Target: protein ApaG from Robiginitomaculaceae, sequence: MDKSENHGKSETKDGSAVPPIMPPMFEQRTGDVVVRVEPEYLAEQSSPSDGRFIWAYTVEIDNQSADDLRVTGRYWHIADSRGQVQEVRGQGVVGEKPVVKAGEQFRYTSGAPLSAPSGMMSGTYRVEPESGDAYDVEIPVFVLDSPFEGTMFN
Binder: a 66-residue minibinder, starting sequence: MEGYYAVVYNDGSMDLYDPDGERVEGARLLSASDRYAVFEYDGEIYVAKRQSESEDSARYDVLQNP

Modelled complex:
């Protein structure tokens, strides 16, 4: 009578070849332009006891159109879990007005400091095709989650 | 803060530089790791991403806030 339920060990996985589980990436299409955002909570840069919650978010602007597009403006709507709202309007992104060539992508990373443990962001980019009128492309609504919102004392 | 970068020293201090490489006064480091740093400047909080390191310091390029 053996109670041994030893299965072969070596169940340690490197974590790189996981089945296709979509990472937390948000995306939104406007015509032939897709905006993707991947937020990441920065636990080491955050201080919940000081009311500081820090994310980085990486944006990808995927230009599937036939035109080169210059990113000339941005609009952000940012709401946090305490009910505060910020709106930001600015020229370009990351201090530039990058040109995203037809069929190519542009990626950048920005910081998002909040005073609440979670929030939600959305907005638009203004793009100007080389030939034609400027238009807005939608930024997906995405959430800024942290482990502290619902679990700080659980 | 386009083109700004922070240099974080092993003793936990920092310097902030503008795009021309001129040191800017008044930055205060809050946290740094092997990937990111966070600091306060002019009443705002900024995130910077680690780019390189030297013997006693590491460089972080300042990310734009939203």
């Amino acid at each position: 009578m053996d109670k041994s339920e030893n299965h072969g060990k070596s169940e340690t996985k490197d974590g790189s070849a996981v089945p296709p589980i979509m990472p937390p990436m948000f995306e939104q299409r406007t015509g032939d332009v897709v905006v993707r955002v991947e937020p990441e909570y920065l636990a080491e840069q955050s201080s919940p006891s000081d009311g500081r919650f820090i994310w980085a978010y990486t944006v990808e602007i995927d230009n599937q159109s036939a035109d080169d597009l210059r990113v000339t403006g941005r609009y952000w709507h940012i709401a946090d879990s305490r009910g505060q709202v910020q709106e930001v309007r600015g020229q370009g992104v990351v201090g530039e007005k990058p040109v995203v060539k037809a069929g190519e992508q542009f990626r950048y990373t920005s910081g998002a400091p909040l005073s609440a443990p979670s929030g939600m962001m959305s907005g638009t980019y203004r793009v100007e095709p080389e030939s034609g009128d400027a238009y807005d492309v939608e930024i997906p609504v995405f959430v800024l989650d942290s482990p502290f919102e619902g679990t700080m004392f659980n | 803060m386009e083109g700004y970068y922070a240099v974080v020293y092993n003793d936990g201090s920092m310097d902030l530089y503008d795009p021309d490489g001129e040191r800017v006064e008044g930055a205060r480091l809050l946290s740094a790791s092997d990937r990111y740093a966070v600091f306060e400047y002019d009443g705002e909080i900024y995130v910077a991403k680690r780019q390189s390191e030297s013997e006693d310091s590491a460089r972080y390029d300042v990310l734009q806030n939203p």

Every structure and every binding outcome described here was computed by a structure prediction model; none was measured in a laboratory.

## Mutant 1: Y36I

The first swap, Y36I, was predicted to bind much more weakly, so the starting design remained the baseline. Tyr36 sits on the binder's fourth strand, where its side chain lay against the target's Leu42, Gln45 and Ala56 while its backbone hydrogen-bonded to Gln45. The model could not place Ile36 reliably, so its new contacts are unknown. Isoleucine is smaller and has no aromatic ring, and it probably covered this mixed patch less well.

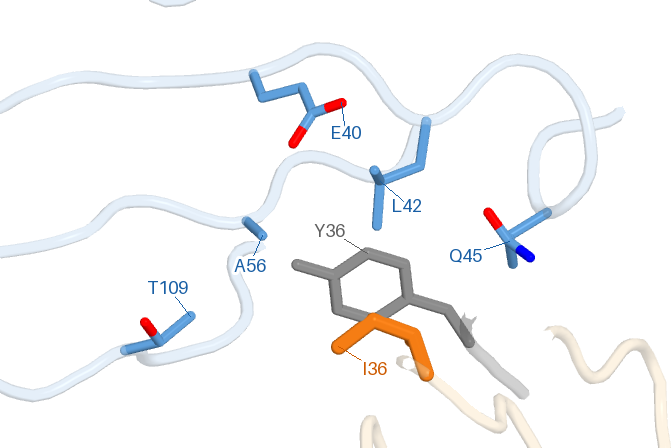
Close-up of Y36I near the target's Leu42, Gln45 and Ala56, with the old side chain in gray, the new one in orange and the target's residues in blue. Each close-up shows one of several predicted models, with close polar atoms joined by dashes; some don't hold up in repeat predictions, and the text doesn't count them.

## Mutant 2: N65M

With N65M, predicted affinity fell, and the baseline did not change. Asn65 lies in the loop near the binder's C-terminus, and its side chain rested on the target's Pro113. Methionine is longer and nonpolar, which might seem a good match for a proline. The model gave no dependable position for Met65, however, so the contacts cannot say why the swap failed to help.

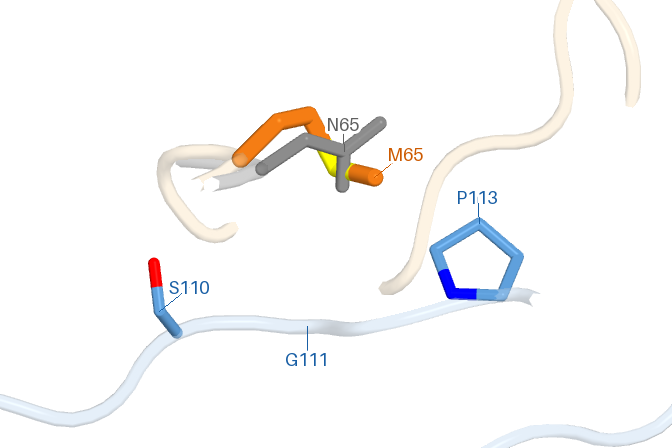
Close-up of N65M beside the target's Ser110, Gly111 and Pro113.

## Mutant 3: V38H

V38H was less likely to bind, by the model, and was not carried forward. Val38, on the binder's fourth strand, had been touching the target's Gln45 and Ile54. No trustworthy placement came back for His38. Histidine is both larger and more polar than valine, and either property may have suited this spot beside Ile54 poorly.

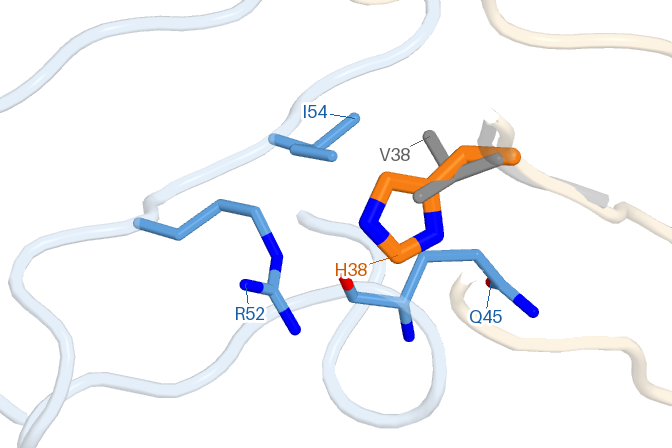
Close-up of V38H facing the target's Gln45, Arg52 and Ile54.

## Mutant 4: Q64E

The swap Q64E was predicted to bind more tightly than the starting design and became the new baseline. Residue 64 is in the binder's C-terminal loop. Before and after, its side chain lay against the target's Val94, and its backbone hydrogen-bonded to Ser110 and to the backbone of Gly111. Elsewhere, the binder's Ser31 lost its hydrogen bond and packing with Gln45, and Pro66 lost its contact with Ala112. Glutamate brought a negative charge but no new salt bridge, so the contacts leave this predicted gain unexplained.

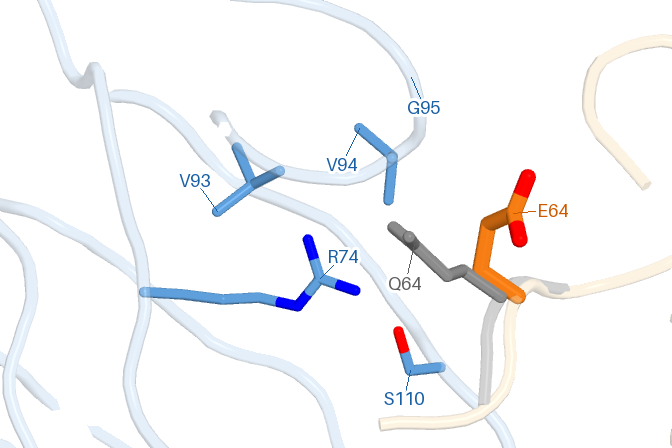
Close-up of Q64E near the target's Arg74, Val94, Gly95 and Ser110.

## Mutant 5: L30V

Predicted affinity decreased with L30V, and the Q64E design stayed the baseline. Leu30, on the binder's third strand, packed against the target's Arg52, and Val30 still did. Around it, though, contacts thinned: Ser31 lost its hydrogen bond to the backbone of Glu44, Ser33 no longer packed against Glu44, and the binder's Ile45 came away from Arg52. Valine is shorter than leucine, so it may have covered the long arginine side chain less fully.

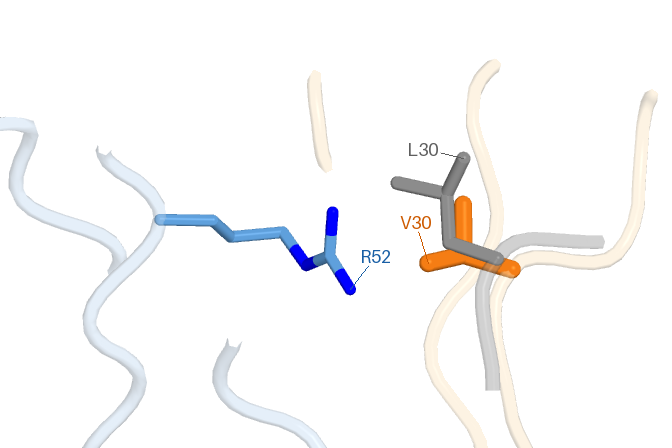
Close-up of L30V against the target's Arg52.

## Mutant 6: L63I

For L63I, the modelled interface deteriorated badly, and the baseline held. Leu63 is in the C-terminal loop, where it packed on the target's Thr109 and Ser110. Ile63 could not be positioned with confidence. Leucine and isoleucine are equally greasy and equal in size but branch at different points, so side-chain shape is the likeliest reason for the difference.

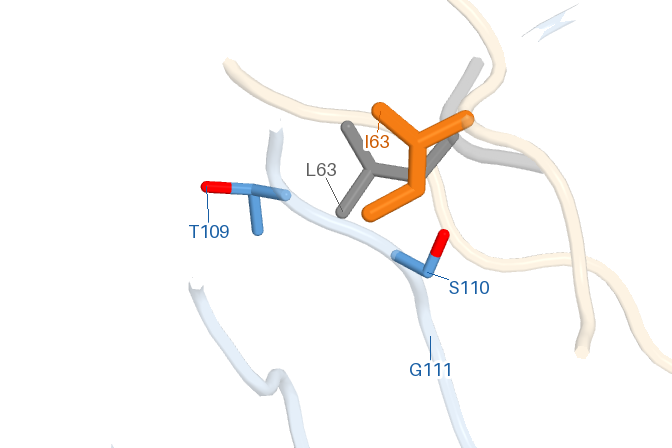
Close-up of L63I beside the target's Thr109, Ser110 and Gly111.

## Mutant 7: E64L

E64L was much less likely to bind, by the model, leaving the baseline in place. Leu64 kept everything Glu64 had: packing on the target's Val94 and the backbone hydrogen bonds to Ser110 and Gly111. Ser31 even regained its hydrogen bond and packing with Gln45, while Ser33 lost its contact with Glu44 and Asp34 moved away from that like-charged residue. Since the local contacts matched, the lost negative charge is a plausible cause.

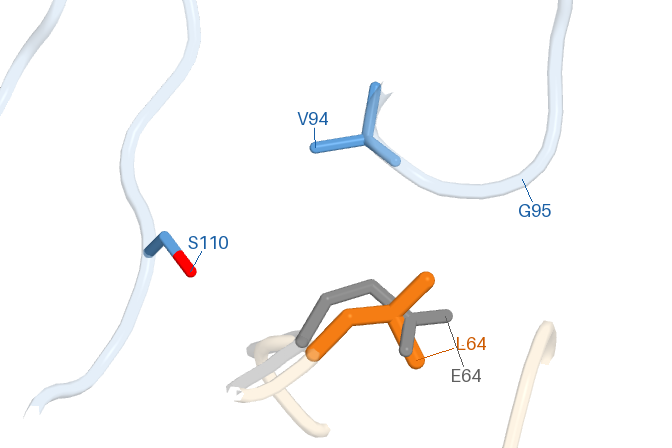
Close-up of E64L by the target's Val94, Gly95 and Ser110.

## Mutant 8: L63M

The swap L63M sent predicted affinity sharply down, so the baseline was kept. The leucine had been packing on the target's Thr109 and Ser110, and the model settled on no clear position for the methionine. Methionine is also nonpolar, but it is unbranched and more flexible, and it may have filled the same space less neatly.

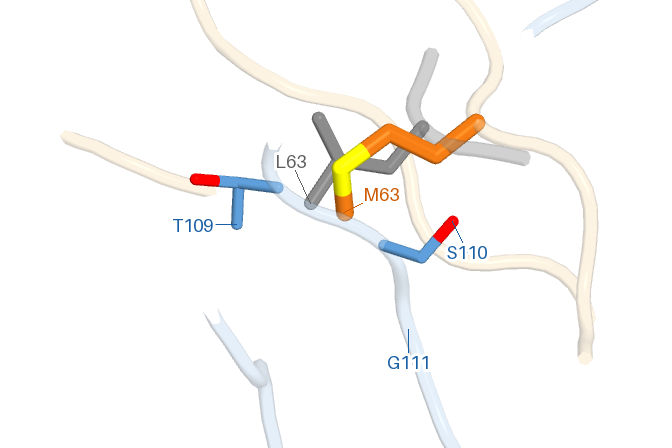
Close-up of L63M beside the target's Thr109, Ser110 and Gly111.

## Mutant 9: N65T

N65T was predicted to bind far more weakly, and the baseline was unchanged. Asn65 had packed on the target's Pro113. Thr65 lost that contact and only grazed Arg74 and Gly111. Farther off, the binder's Ser33 stopped touching Glu44, and Asp34 no longer sat near it. The missing proline contact probably contributed to the predicted loss.

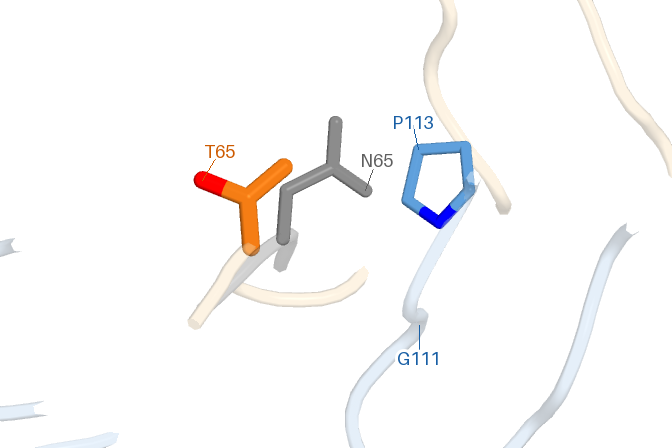
Close-up of N65T near the target's Gly111 and Pro113.

## Mutant 10: N65H

In the N65H mutant, the modelled interface again became much worse, and the swap was dropped. This time the contact with the target's Pro113 survived, now made by His65. Ser31 gained packing on Gln45, while Ser33 lost its contact with Glu44. One contact gained and one lost do not account for so large a predicted drop, and the reason remains open.

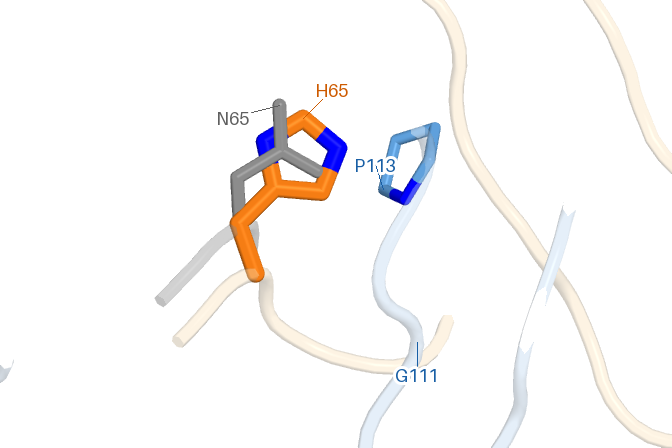
Close-up of N65H near the target's Gly111 and Pro113.

## Mutant 11: L63F

L63F brought a steep fall in predicted affinity, and the baseline stood. On paper Phe63 did more than Leu63, touching the target's Thr109, Ser110 and also Gly111, while the binder's Glu64 formed a salt bridge with Arg74. On the other side of the ledger, Ser31 lost its hydrogen bond to the backbone of Glu44, Ser33 lost its packing there, and Asp34 shifted away. The bulkier ring may have disturbed how the binder sat as a whole.

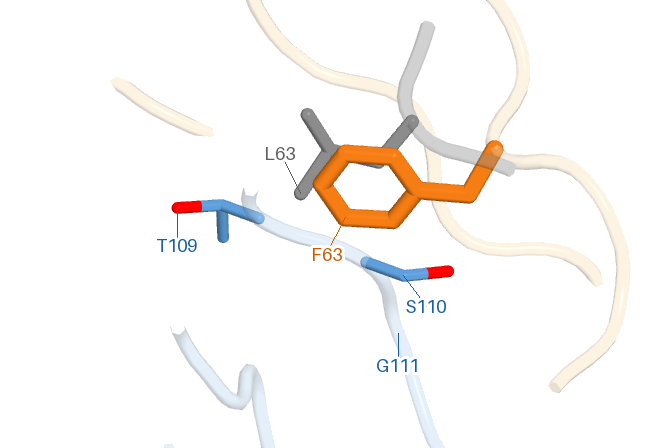
Close-up of L63F against the target's Thr109, Ser110 and Gly111.

## Mutant 12: E2F

E2F was more likely to bind, by the model, and joined Q64E in the new baseline. Residue 2 lies in the loop at the binder's N-terminus. Glu2 had rested on the target's Gly95 alone, whereas Phe2 spread across Val94, Gly95 and Glu96. A large aromatic side chain can cover more of this loop, which probably explains the predicted gain.

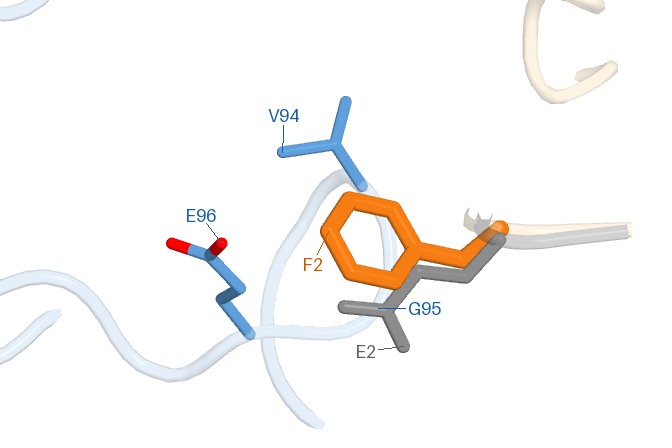
Close-up of E2F over the target's Val94, Gly95 and Glu96.

## Mutant 13: E64N

With E64N, the model expected much weaker binding, and the baseline remained as it was. The backbone hydrogen bonds from residue 64 to the target's Ser110 and Gly111 persisted, but the side chain no longer reached Val94, and the binder's Phe2 lost its contact with Glu96. Asparagine is shorter than glutamate and uncharged, and either difference could have mattered.

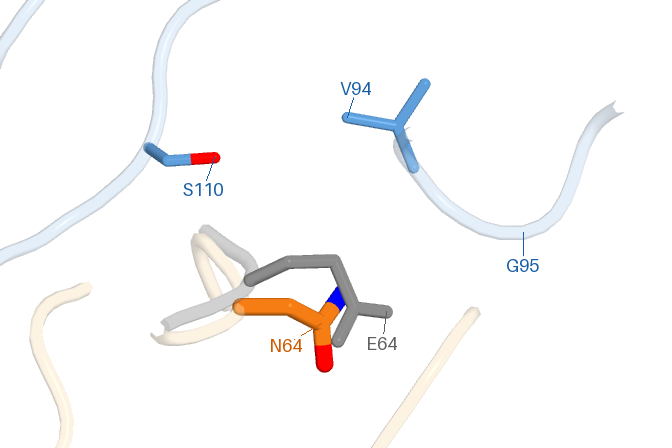
Close-up of E64N by the target's Val94, Gly95 and Ser110.

## Mutant 14: S33H

Predicted affinity declined with S33H, and the baseline carried on. Ser33, in a loop after the binder's third strand, had hydrogen-bonded to the target's Glu44 and Gln45 and packed on Glu44. His33 kept only the packing. Ser31 gained packing on Gln45, Asp34 moved away from Glu44, and Val47 lost Ile54. The larger histidine probably could not reproduce the small serine's hydrogen bonds.

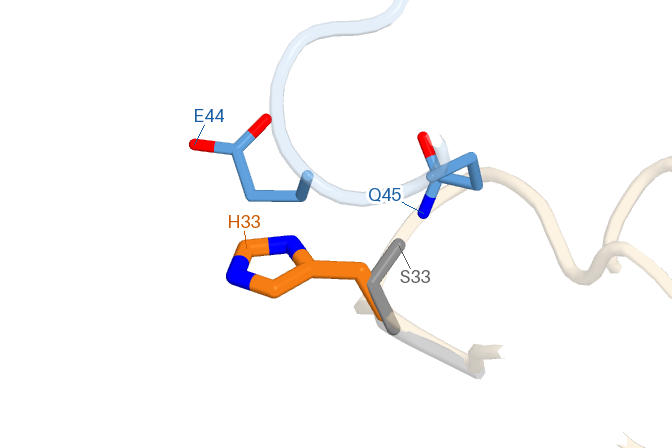
Close-up of S33H near the target's Glu44 and Gln45.

## Mutant 15: V38A

V38A was predicted to bind much more tightly and became the new baseline, together with Q64E and E2F. Ala38 still touched the target's Gln45 but gave up Ile54, and the binder's Val47 lost Ile54 too. In return, Ser31 gained a hydrogen bond to Gln45 and packed against it. The smaller side chain may have let the surfaces settle into a better fit, even with less contact on Ile54.

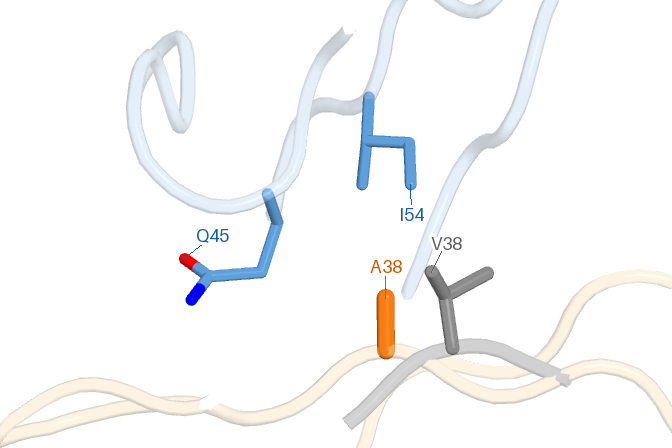
Close-up of V38A facing the target's Gln45 and Ile54.

## Mutant 16: V47F

The swap V47F was predicted to weaken binding greatly, and the baseline was retained. Val47, on the binder's fifth strand, had packed on the target's Gly111. Phe47 turned to Gln45 and Ile54 instead. Lys49 gained Thr109 and Leu63 gained Gly111, but Phe2 lost Glu96, Leu30 lost Arg52 and Ser31 lost its packing on Gln45. The ring was probably too bulky for this position.

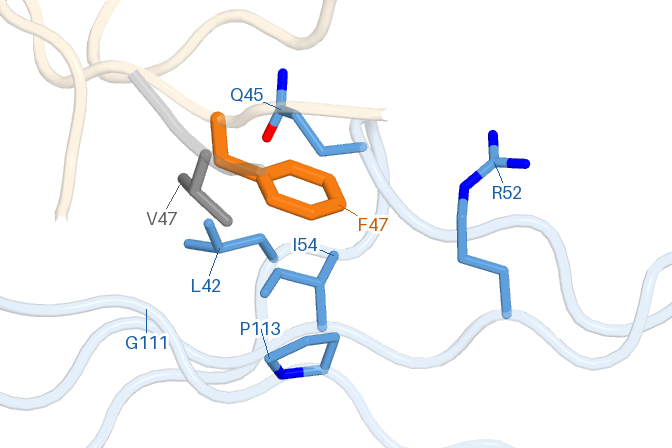
Close-up of V47F among the target's Gln45, Ile54 and Gly111.

## The final design

The best design by prediction carries Q64E, E2F and V38A, and its predicted affinity is far higher than that of the starting design.

Final binder sequence: MFGYYAVVYNDGSMDLYDPDGERVEGARLLSASDRYAAFEYDGEIYVAKRQSESEDSARYDVLENP

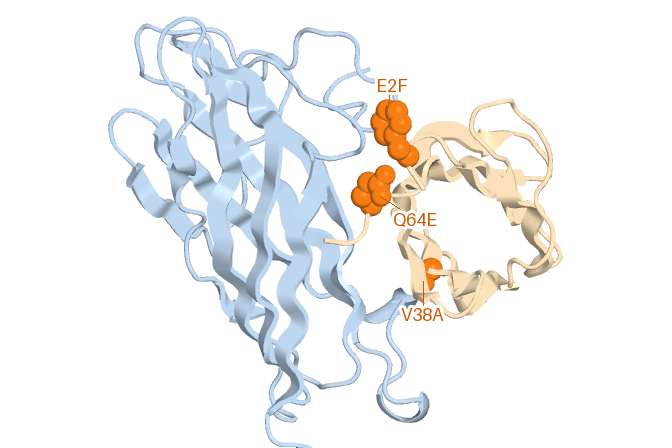
The whole final complex, with the target in pale blue, the binder in pale orange and the side chains that differ from the start as orange spheres.

## What this target wants from a binder

The predictions favor a broad aromatic side chain at position 2, over the target's Val94 to Glu96 loop, and a tyrosine at 36 against Leu42, Gln45 and Ala56. At 38, facing Gln45, they favor a small side chain: alanine beat valine, and histidine did worse.

At 64, glutamate was preferred to glutamine, leucine and asparagine, which suggests that both its charge and its length help, although the contacts never proved it. Leucine at 63 outdid isoleucine, methionine and phenylalanine beside Thr109 and Ser110, so its particular shape seems to matter. Asparagine at 65 outdid methionine, threonine and histidine near Pro113, for reasons the contacts do not settle.

Leucine at 30 suits Arg52 better than valine does, and a small hydrogen-bonding serine at 33 suits Glu44 and Gln45 better than histidine. Valine at 47 is preferred to phenylalanine. Other contacts, such as the binder's Arg35 with Glu40 and Pro66 with Tyr57, Trp76, Ile78, Ala112 and Met121, were never tested by a swap at those positions, so their importance is unknown.

What to avoid, on these predictions, is added bulk at 38 and 47, and the assumption that more contacts mean tighter binding: L63F gained some locally and still fared far worse, while V38A gave some up and fared far better.